Reading a nanobody interface on a RelE/ParE toxin

The starting design is a nanobody modelled against a type II toxin-antitoxin system RelE/ParE family toxin from an unclassified Endozoicomonas. Every structure and binding effect here is computed, and none is measured.

Target: MQVIWEIRAEQDLVEYQDYIHQFNPEASIQVVDRIFARLDTLVDQPLTGKPGRIHGTREFAIPDLPWTLIYRMQEVNLIVVVLHHRRKKPFTE

Starting binder: QVQLVESGGGLVQAGGSLRLSCAASGSISSINAMGWYRQAPGKQRELVAAIYFEIRIIYADSVKGRFTLSRDNAKNTVYLQMNSLKPEDTAVYYCNVKNGRQYWGQGTQVTVSS

A model of the two together, with the target as the first chain:
Amino acid sequence: MQVIWEIRAEQDLVEYQDYIHQFNPEASIQVVDRIFARLDTLVDQPLTGKPGRIHGTREFAIPDLPWTLIYRMQEVNLIVVVLHHRRKKPFTE
Amino acid sequence: QVQLVESGGGLVQAGGSLRLSCAASGSISSINAMGWYRQAPGKQRELVAAIYFEIRIIYADSVKGRFTLSRDNAKNTVYLQMNSLKPEDTAVYYCNVKNGRQYWGQGTQVTVSS
Repeated sequence: MQVIWEIRAEQDLVEYQDYIHQFNPEASIQVVDRIFARLDTLVDQPLTGKPGRIHGTREFAIPDLPWTLIYRMQEVNLIVVVLHHRRKKPFTE
Repeated sequence: QVQLVESGGGLVQAGGSLRLSCAASGSISSINAMGWYRQAPGKQRELVAAIYFEIRIIYADSVKGRFTLSRDNAKNTVYLQMNSLKPEDTAVYYCNVKNGRQYWGQGTQVTVSS
């Protein structure tokens, strides 16, 4: 199974990485690695995410991070549509 | 699947230079990131340098100004030019490619003698 990032989702990741980088450059690197590690796990079990609020999508809350991957399944591809940040969770520890 | 071919490691004296290369082949239609990590004995693997979405290059603070990452998109190859090497740069260097999943090279030893 391959993963395809739509342009919106790529932009979401870059914008969030830039934001973290302003405060902690090393944390920005680690966060990206953790997102991709969780995505790799999701590819092995793509039904782990719950049915999404947008019809035809699923939502996977990334453990220990304030993001949710919004994705859909298309044939043999997992398509990441949005990387959504939870507004109320402070980014600490 | 993605195959990674690494080259360029070795033994070098402090102050010297090495150039690592990593070529990715196979099912690579959507590469999200390519880069290098390193692991010294008894330590966790850490990022050295990576390029994300062909837009952003990030370096570990310990290598900024000394290491330069570059990519040849036509060959899906990433290069790490390592200058002004220090003994603390001694580690196994691993190529990493993110294409929805993660792929790791077998690693290449870099040893910097004083």

Numbering is sequential along each chain. The binder's CDR2 lies against the target's Trp5 and helical residues from Glu10 to Val32, its framework meets target Ile29 and Asp33, and CDR3 reaches target Phe36 and the acidic Asp33, Asp40 and Asp44. Each step mutates the parent, the best binder so far.

1. Does Lys98Val favour binding or disfavour it? Neither, the prediction suggests. This CDR3 position loses its salt bridge to target Asp33 but still touches target Phe36, which binder Ala33 and Tyr52 now also reach. Added nonpolar contact may offset the lost charge pair. The parent stays.

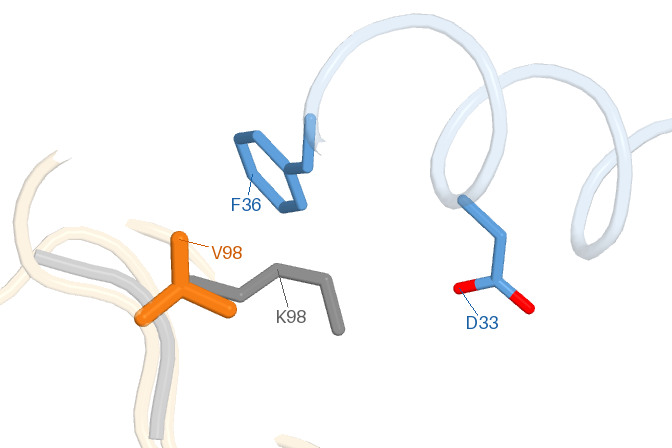
Lys98Val beside target Asp33 and Phe36, with the old side chain gray, the new one orange and target residues blue. Dashes in these pictures mark polar contacts in a single prediction; the discussion ignores those that don't recur across predictions.

2. After Ser30Ala, does the binder bind more or less avidly? Apparently neither; predicted binding looks unchanged. In CDR1, serine grazes target Val3 and alanine grazes target Gln2, so the hydroxyl seems to contribute little. The mutation is not kept.

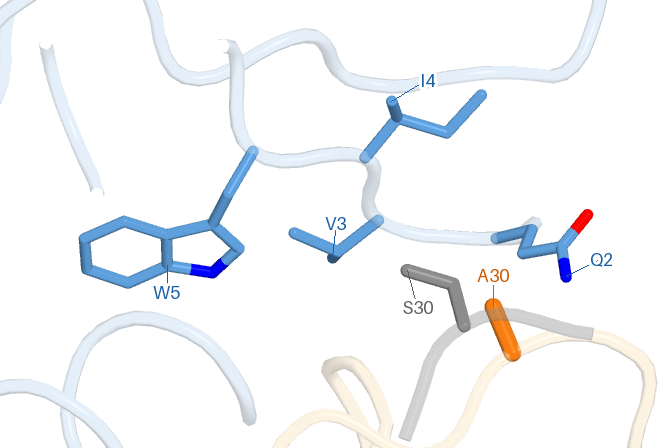
Ser30Ala near target Gln2, Val3, Ile4 and Trp5.

3. How would Asn99Thr with Gln102Phe change the interaction? It is predicted to strengthen it. In CDR3, Thr99 turns a glancing contact into a backbone-to-backbone hydrogen bond with target Val3, while Phe102 settles against target Phe36, Ala37 and Asp40. CDR1 gains hydrogen bonds to target Gln2, although the salt bridges to target Asp33 and Asp40 disappear. This step cannot divide the credit, and both mutations enter the parent.

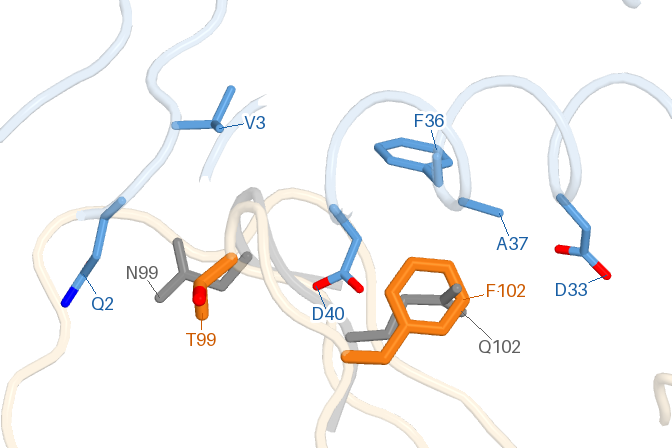
Asn99Thr and Gln102Phe with target Val3, Phe36, Ala37 and Asp40.

4. What happens to affinity when Ser27Arg is introduced? Predicted affinity holds steady. Either CDR1 residue makes a backbone hydrogen bond with target Gln2, and the longer side chain finds no new partner. Ser27 stays.

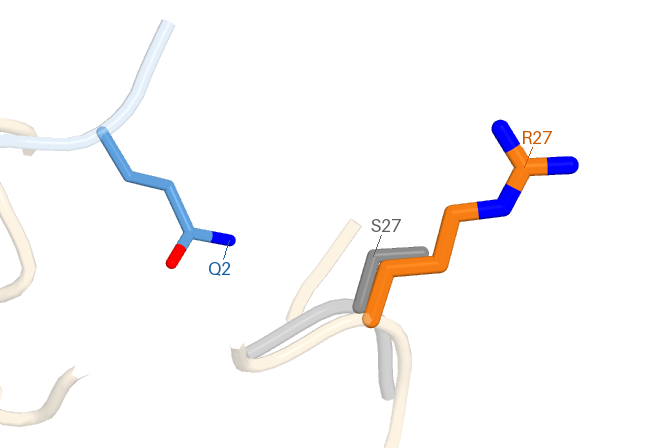
Ser27Arg beside target Gln2.

5. Do Gly100Met and Arg101Trp together favour binding or disfavour it? They strongly disfavour it in the model, which cannot place the binder reliably. In the parent's CDR3, Gly100 bonds backbone to backbone with target Asp40, and Arg101 touches target Val43 and pairs with Asp44. Crowding, lost charge or both could be responsible. The pair is dropped.

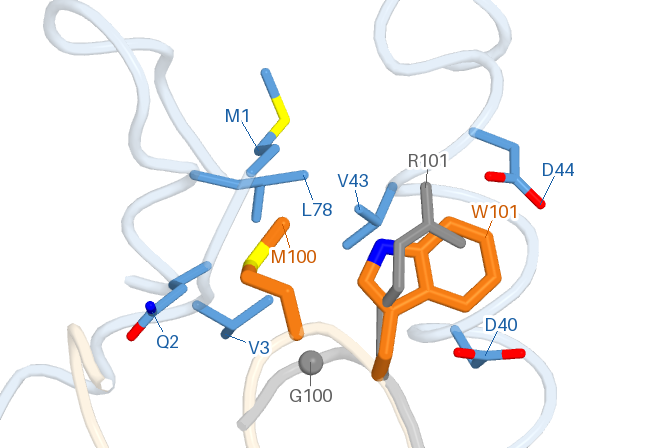
Gly100Met and Arg101Trp laid onto the parent's pose near target Asp40, Val43 and Asp44.

6. After Thr99Ser and Arg101Asp, is binding more or less avid? Far less avid, the prediction says, and no dependable arrangement emerges. Aspartate would face target Asp44 with a like charge where arginine made a salt bridge. Repulsion is plausible, but removing the methyl of Thr99 may matter too. Neither mutation is kept.

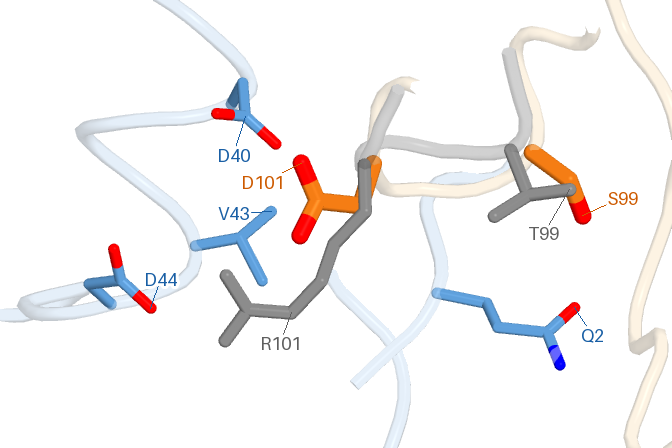
Thr99Ser and Arg101Asp laid onto the parent's pose near target Asp40, Val43 and Asp44.

7. How would Arg56Ile change the interaction? It is expected to weaken it. Isoleucine preserves this CDR2 position's contact with target Val14 but cannot form the salt bridge to target Asp18. A new hydrogen bond from binder Tyr52 to target Asp33 apparently fails to compensate. Arg56 stays.

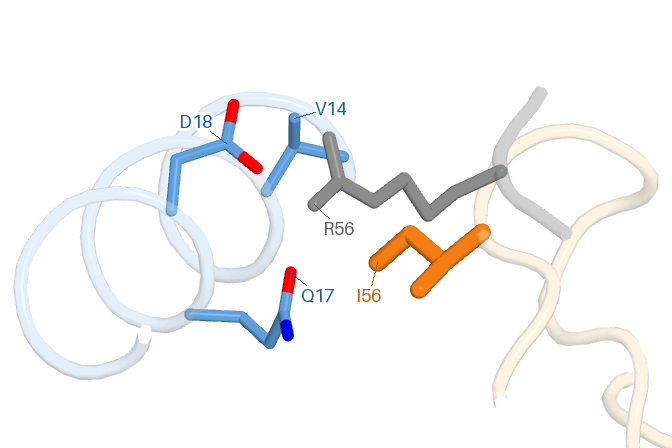
Arg56Ile with target Val14, Gln17 and Asp18.

8. What happens to affinity with Ser29Thr? Predicted affinity rises. Threonine retains serine's hydrogen bonds to target Gln2 and also nestles against that residue and Ile4. Its extra methyl probably improves the fit of CDR1 to this strand, even though binder Ser30 loses a hydrogen bond. Thr29 joins the parent.

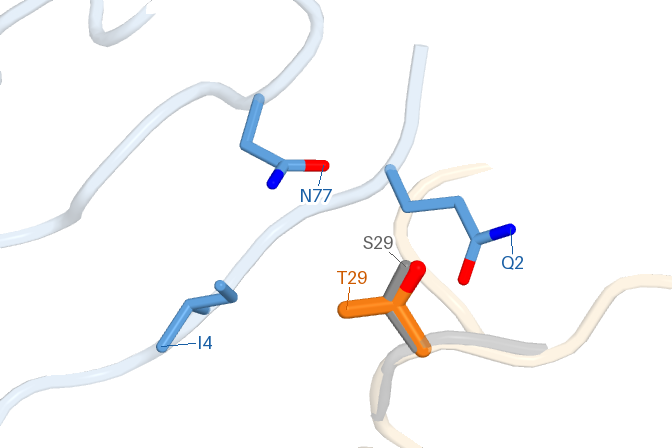
Ser29Thr with target Gln2, Ile4 and Asn77.

9. Does Lys98Thr favour binding or disfavour it? The model says it disfavours it. Both residues touch target Phe36, but binder Asn32 loses contact with target Trp5. Since valine was tolerated in the starting design, a short polar side chain may suit this aromatic neighbour less well. Lys98 stays.

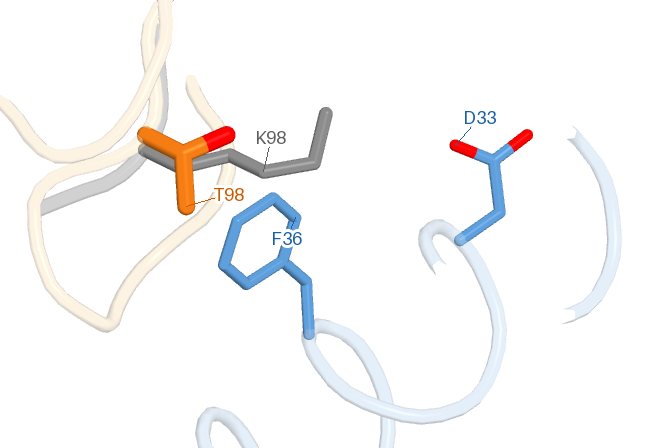
Lys98Thr with target Asp33 and Phe36.

10. After Phe102Gln, does the binder bind more or less avidly? More avidly, by prediction. The restored glutamine only brushes target Phe36, Ala37 and Asp40, giving up phenylalanine's closer fit and backbone hydrogen bond. These contacts do not explain the gain, but the result suggests that Thr99 drove the improvement in step 3. The reversion is kept.

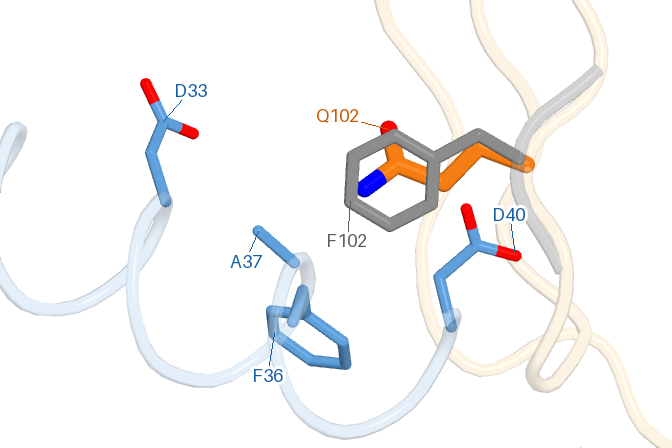
Phe102Gln with target Phe36, Ala37 and Asp40.

11. How would Tyr59Trp with Gly100Tyr change the interaction? It is predicted to weaken it greatly, leaving the binder's placement uncertain. In the parent, Tyr59 of CDR2 skims target Ile29, and Gly100 lies near target Val3, Leu39, Asp40 and Val43. A ring may not fit in glycine's place, though the two effects cannot be separated. Both mutations are dropped.

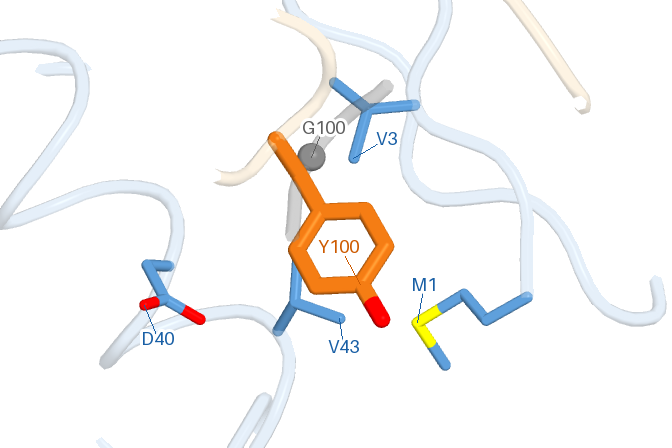
Gly100Tyr near target Val3, Asp40 and Val43.

12. What happens to affinity when Tyr52Ser and Arg56Tyr are introduced? Predicted affinity falls sharply. In CDR2, Ser52 trades the ring's contacts with target Val32 and Phe36 for a hydrogen bond to target Gln17. Tyr56 touches target Val14, Gln17 and Asp18, but replaces the Asp18 salt bridge with a hydrogen bond. Lost aromatic contact and lost charge may both count, despite new polar bonds from CDR3. The parent stays.

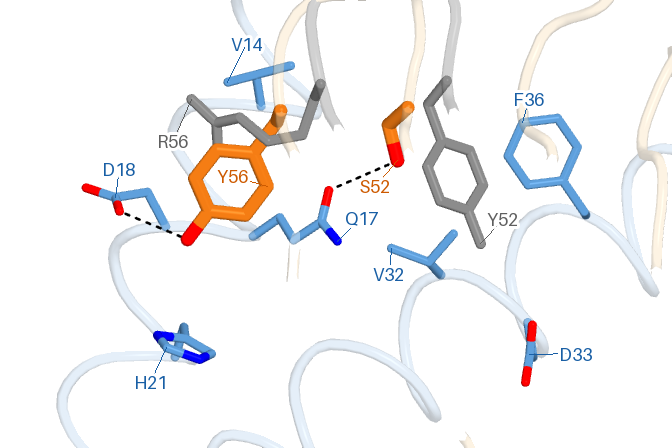
Tyr52Ser and Arg56Tyr with target Val14, Gln17, Asp18, Val32 and Phe36.

13. Do Phe53Met and Thr99Ile favour binding or disfavour it? They disfavour it, according to the model. Phe53 in CDR2 sits among target Trp5, Glu10, Leu13 and Phe36, whereas methionine meets Val14 instead. Ile99 loses the backbone bond to target Val3, and the binder moves toward target His21, breaking CDR1's bonds to Gln2. Either mutation could cause the move, and neither is kept.

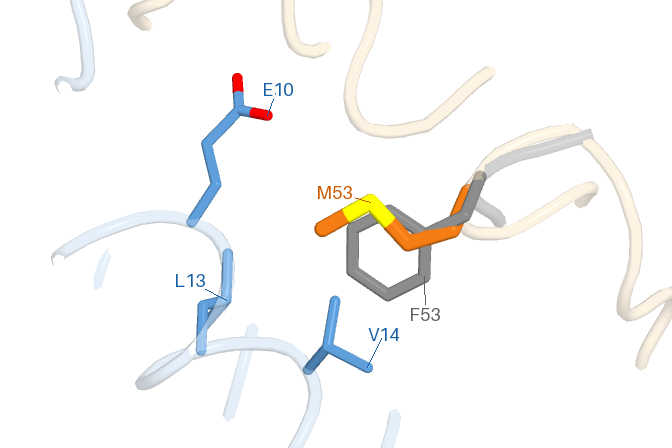
Phe53Met with target Glu10, Leu13 and Val14, the old binder laid onto the new pose.

14. After Phe53Arg, is binding more or less avid? Much less avid, it is predicted. Arginine leaves the ring's site for target Val14, and the binder again moves and loses its CDR1 bonds to target Gln2. Changing this position alone is enough, suggesting that the ring anchors the whole arrangement. Phe53 stays.

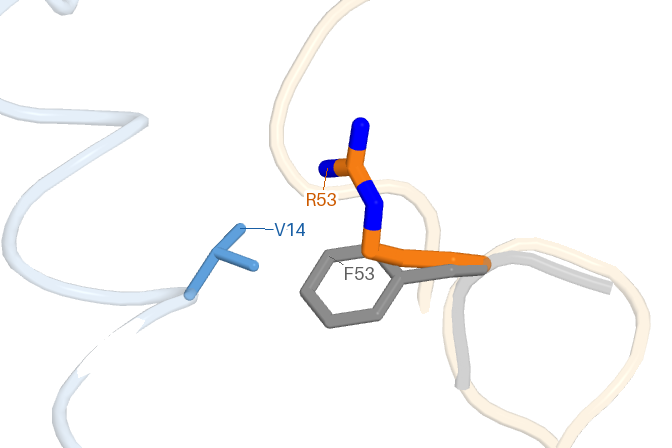
Phe53Arg near target Val14, the old binder laid onto the new pose.

15. How would Lys98Glu change the interaction? It is expected to weaken it considerably. Glutamate still touches target Phe36, but binder Asn32 no longer does, and binder Arg56 loses its hydrogen bond to target Gln17. Contacts form elsewhere too, so the likelier cause is negative charge near target Asp33. The mutation is dropped.

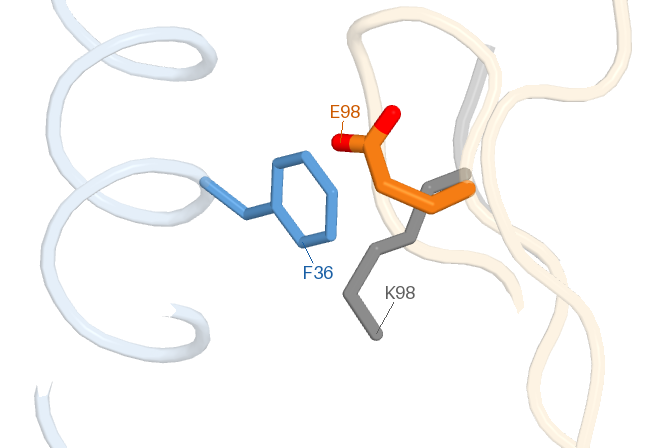
Lys98Glu beside target Phe36.

16. What happens to affinity with Gly100Asp? Predicted affinity plunges, and the model finds no trustworthy placement. Aspartate adds bulk and negative charge near target Val3, Val43 and Asp40. Methionine and tyrosine here accompanied the same result, so the turn may need glycine's small size or flexibility. Gly100 stays.

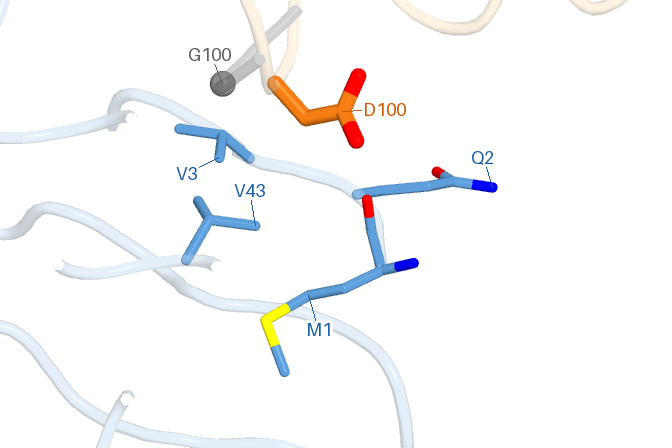
Gly100Asp near target Met1, Gln2, Val3 and Val43.

17. Do Ser30Gly and Phe53Asp favour binding or disfavour it? The prediction is that they disfavour it. Gly30 loses serine's light touch on the target strand, and Asp53 leaves the aromatic site to lie near the like-charged target Asp18. The binder moves and releases target Gln2, as with the other Phe53 replacements, although Gly30 may contribute. The parent stays.

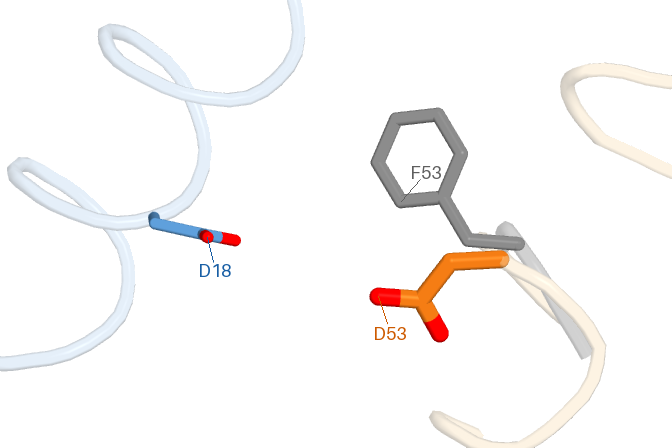
Phe53Asp near target Asp18, the old binder laid onto the new pose.

The best design is the one from step 10. It differs from the start only by Ser29Thr and Asn99Thr, and is predicted to bind far better, with a confidently modelled interface.

Final binder: QVQLVESGGGLVQAGGSLRLSCAASGSITSINAMGWYRQAPGKQRELVAAIYFEIRIIYADSVKGRFTLSRDNAKNTVYLQMNSLKPEDTAVYYCNVKTGRQYWGQGTQVTVSS

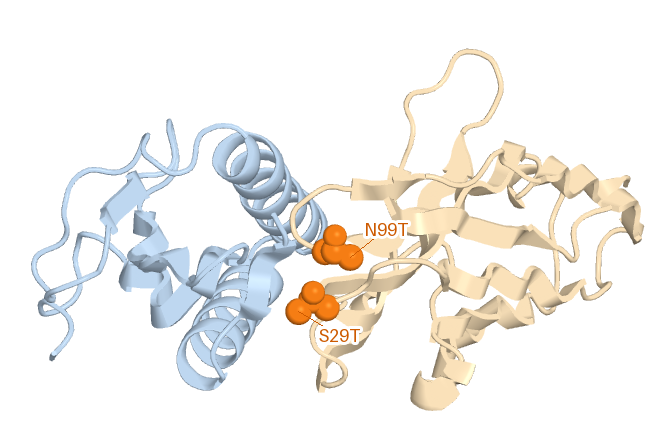
The final complex, with the target pale blue, the binder pale orange and side chains that differ from the start as orange spheres.

The predictions favour a binder that holds both the target's first strand and its helices. Threonines at binder positions 29 and 99 suit the strand from Gln2 to Ile4. An aromatic Phe53 appears to anchor the binder at target Trp5, Leu13 and Phe36, with Tyr52 alongside. Arginine is favoured at 56, opposite target Asp18, and probably at 101, opposite Asp44, though that position was never changed alone. The models also favour glycine at 100, lysine over threonine or glutamate at 98, and glutamine over phenylalanine at 102. They argue against replacing the ring at 53, adding a side chain at 100, or bringing acidic CDR3 residues toward the target's aspartates.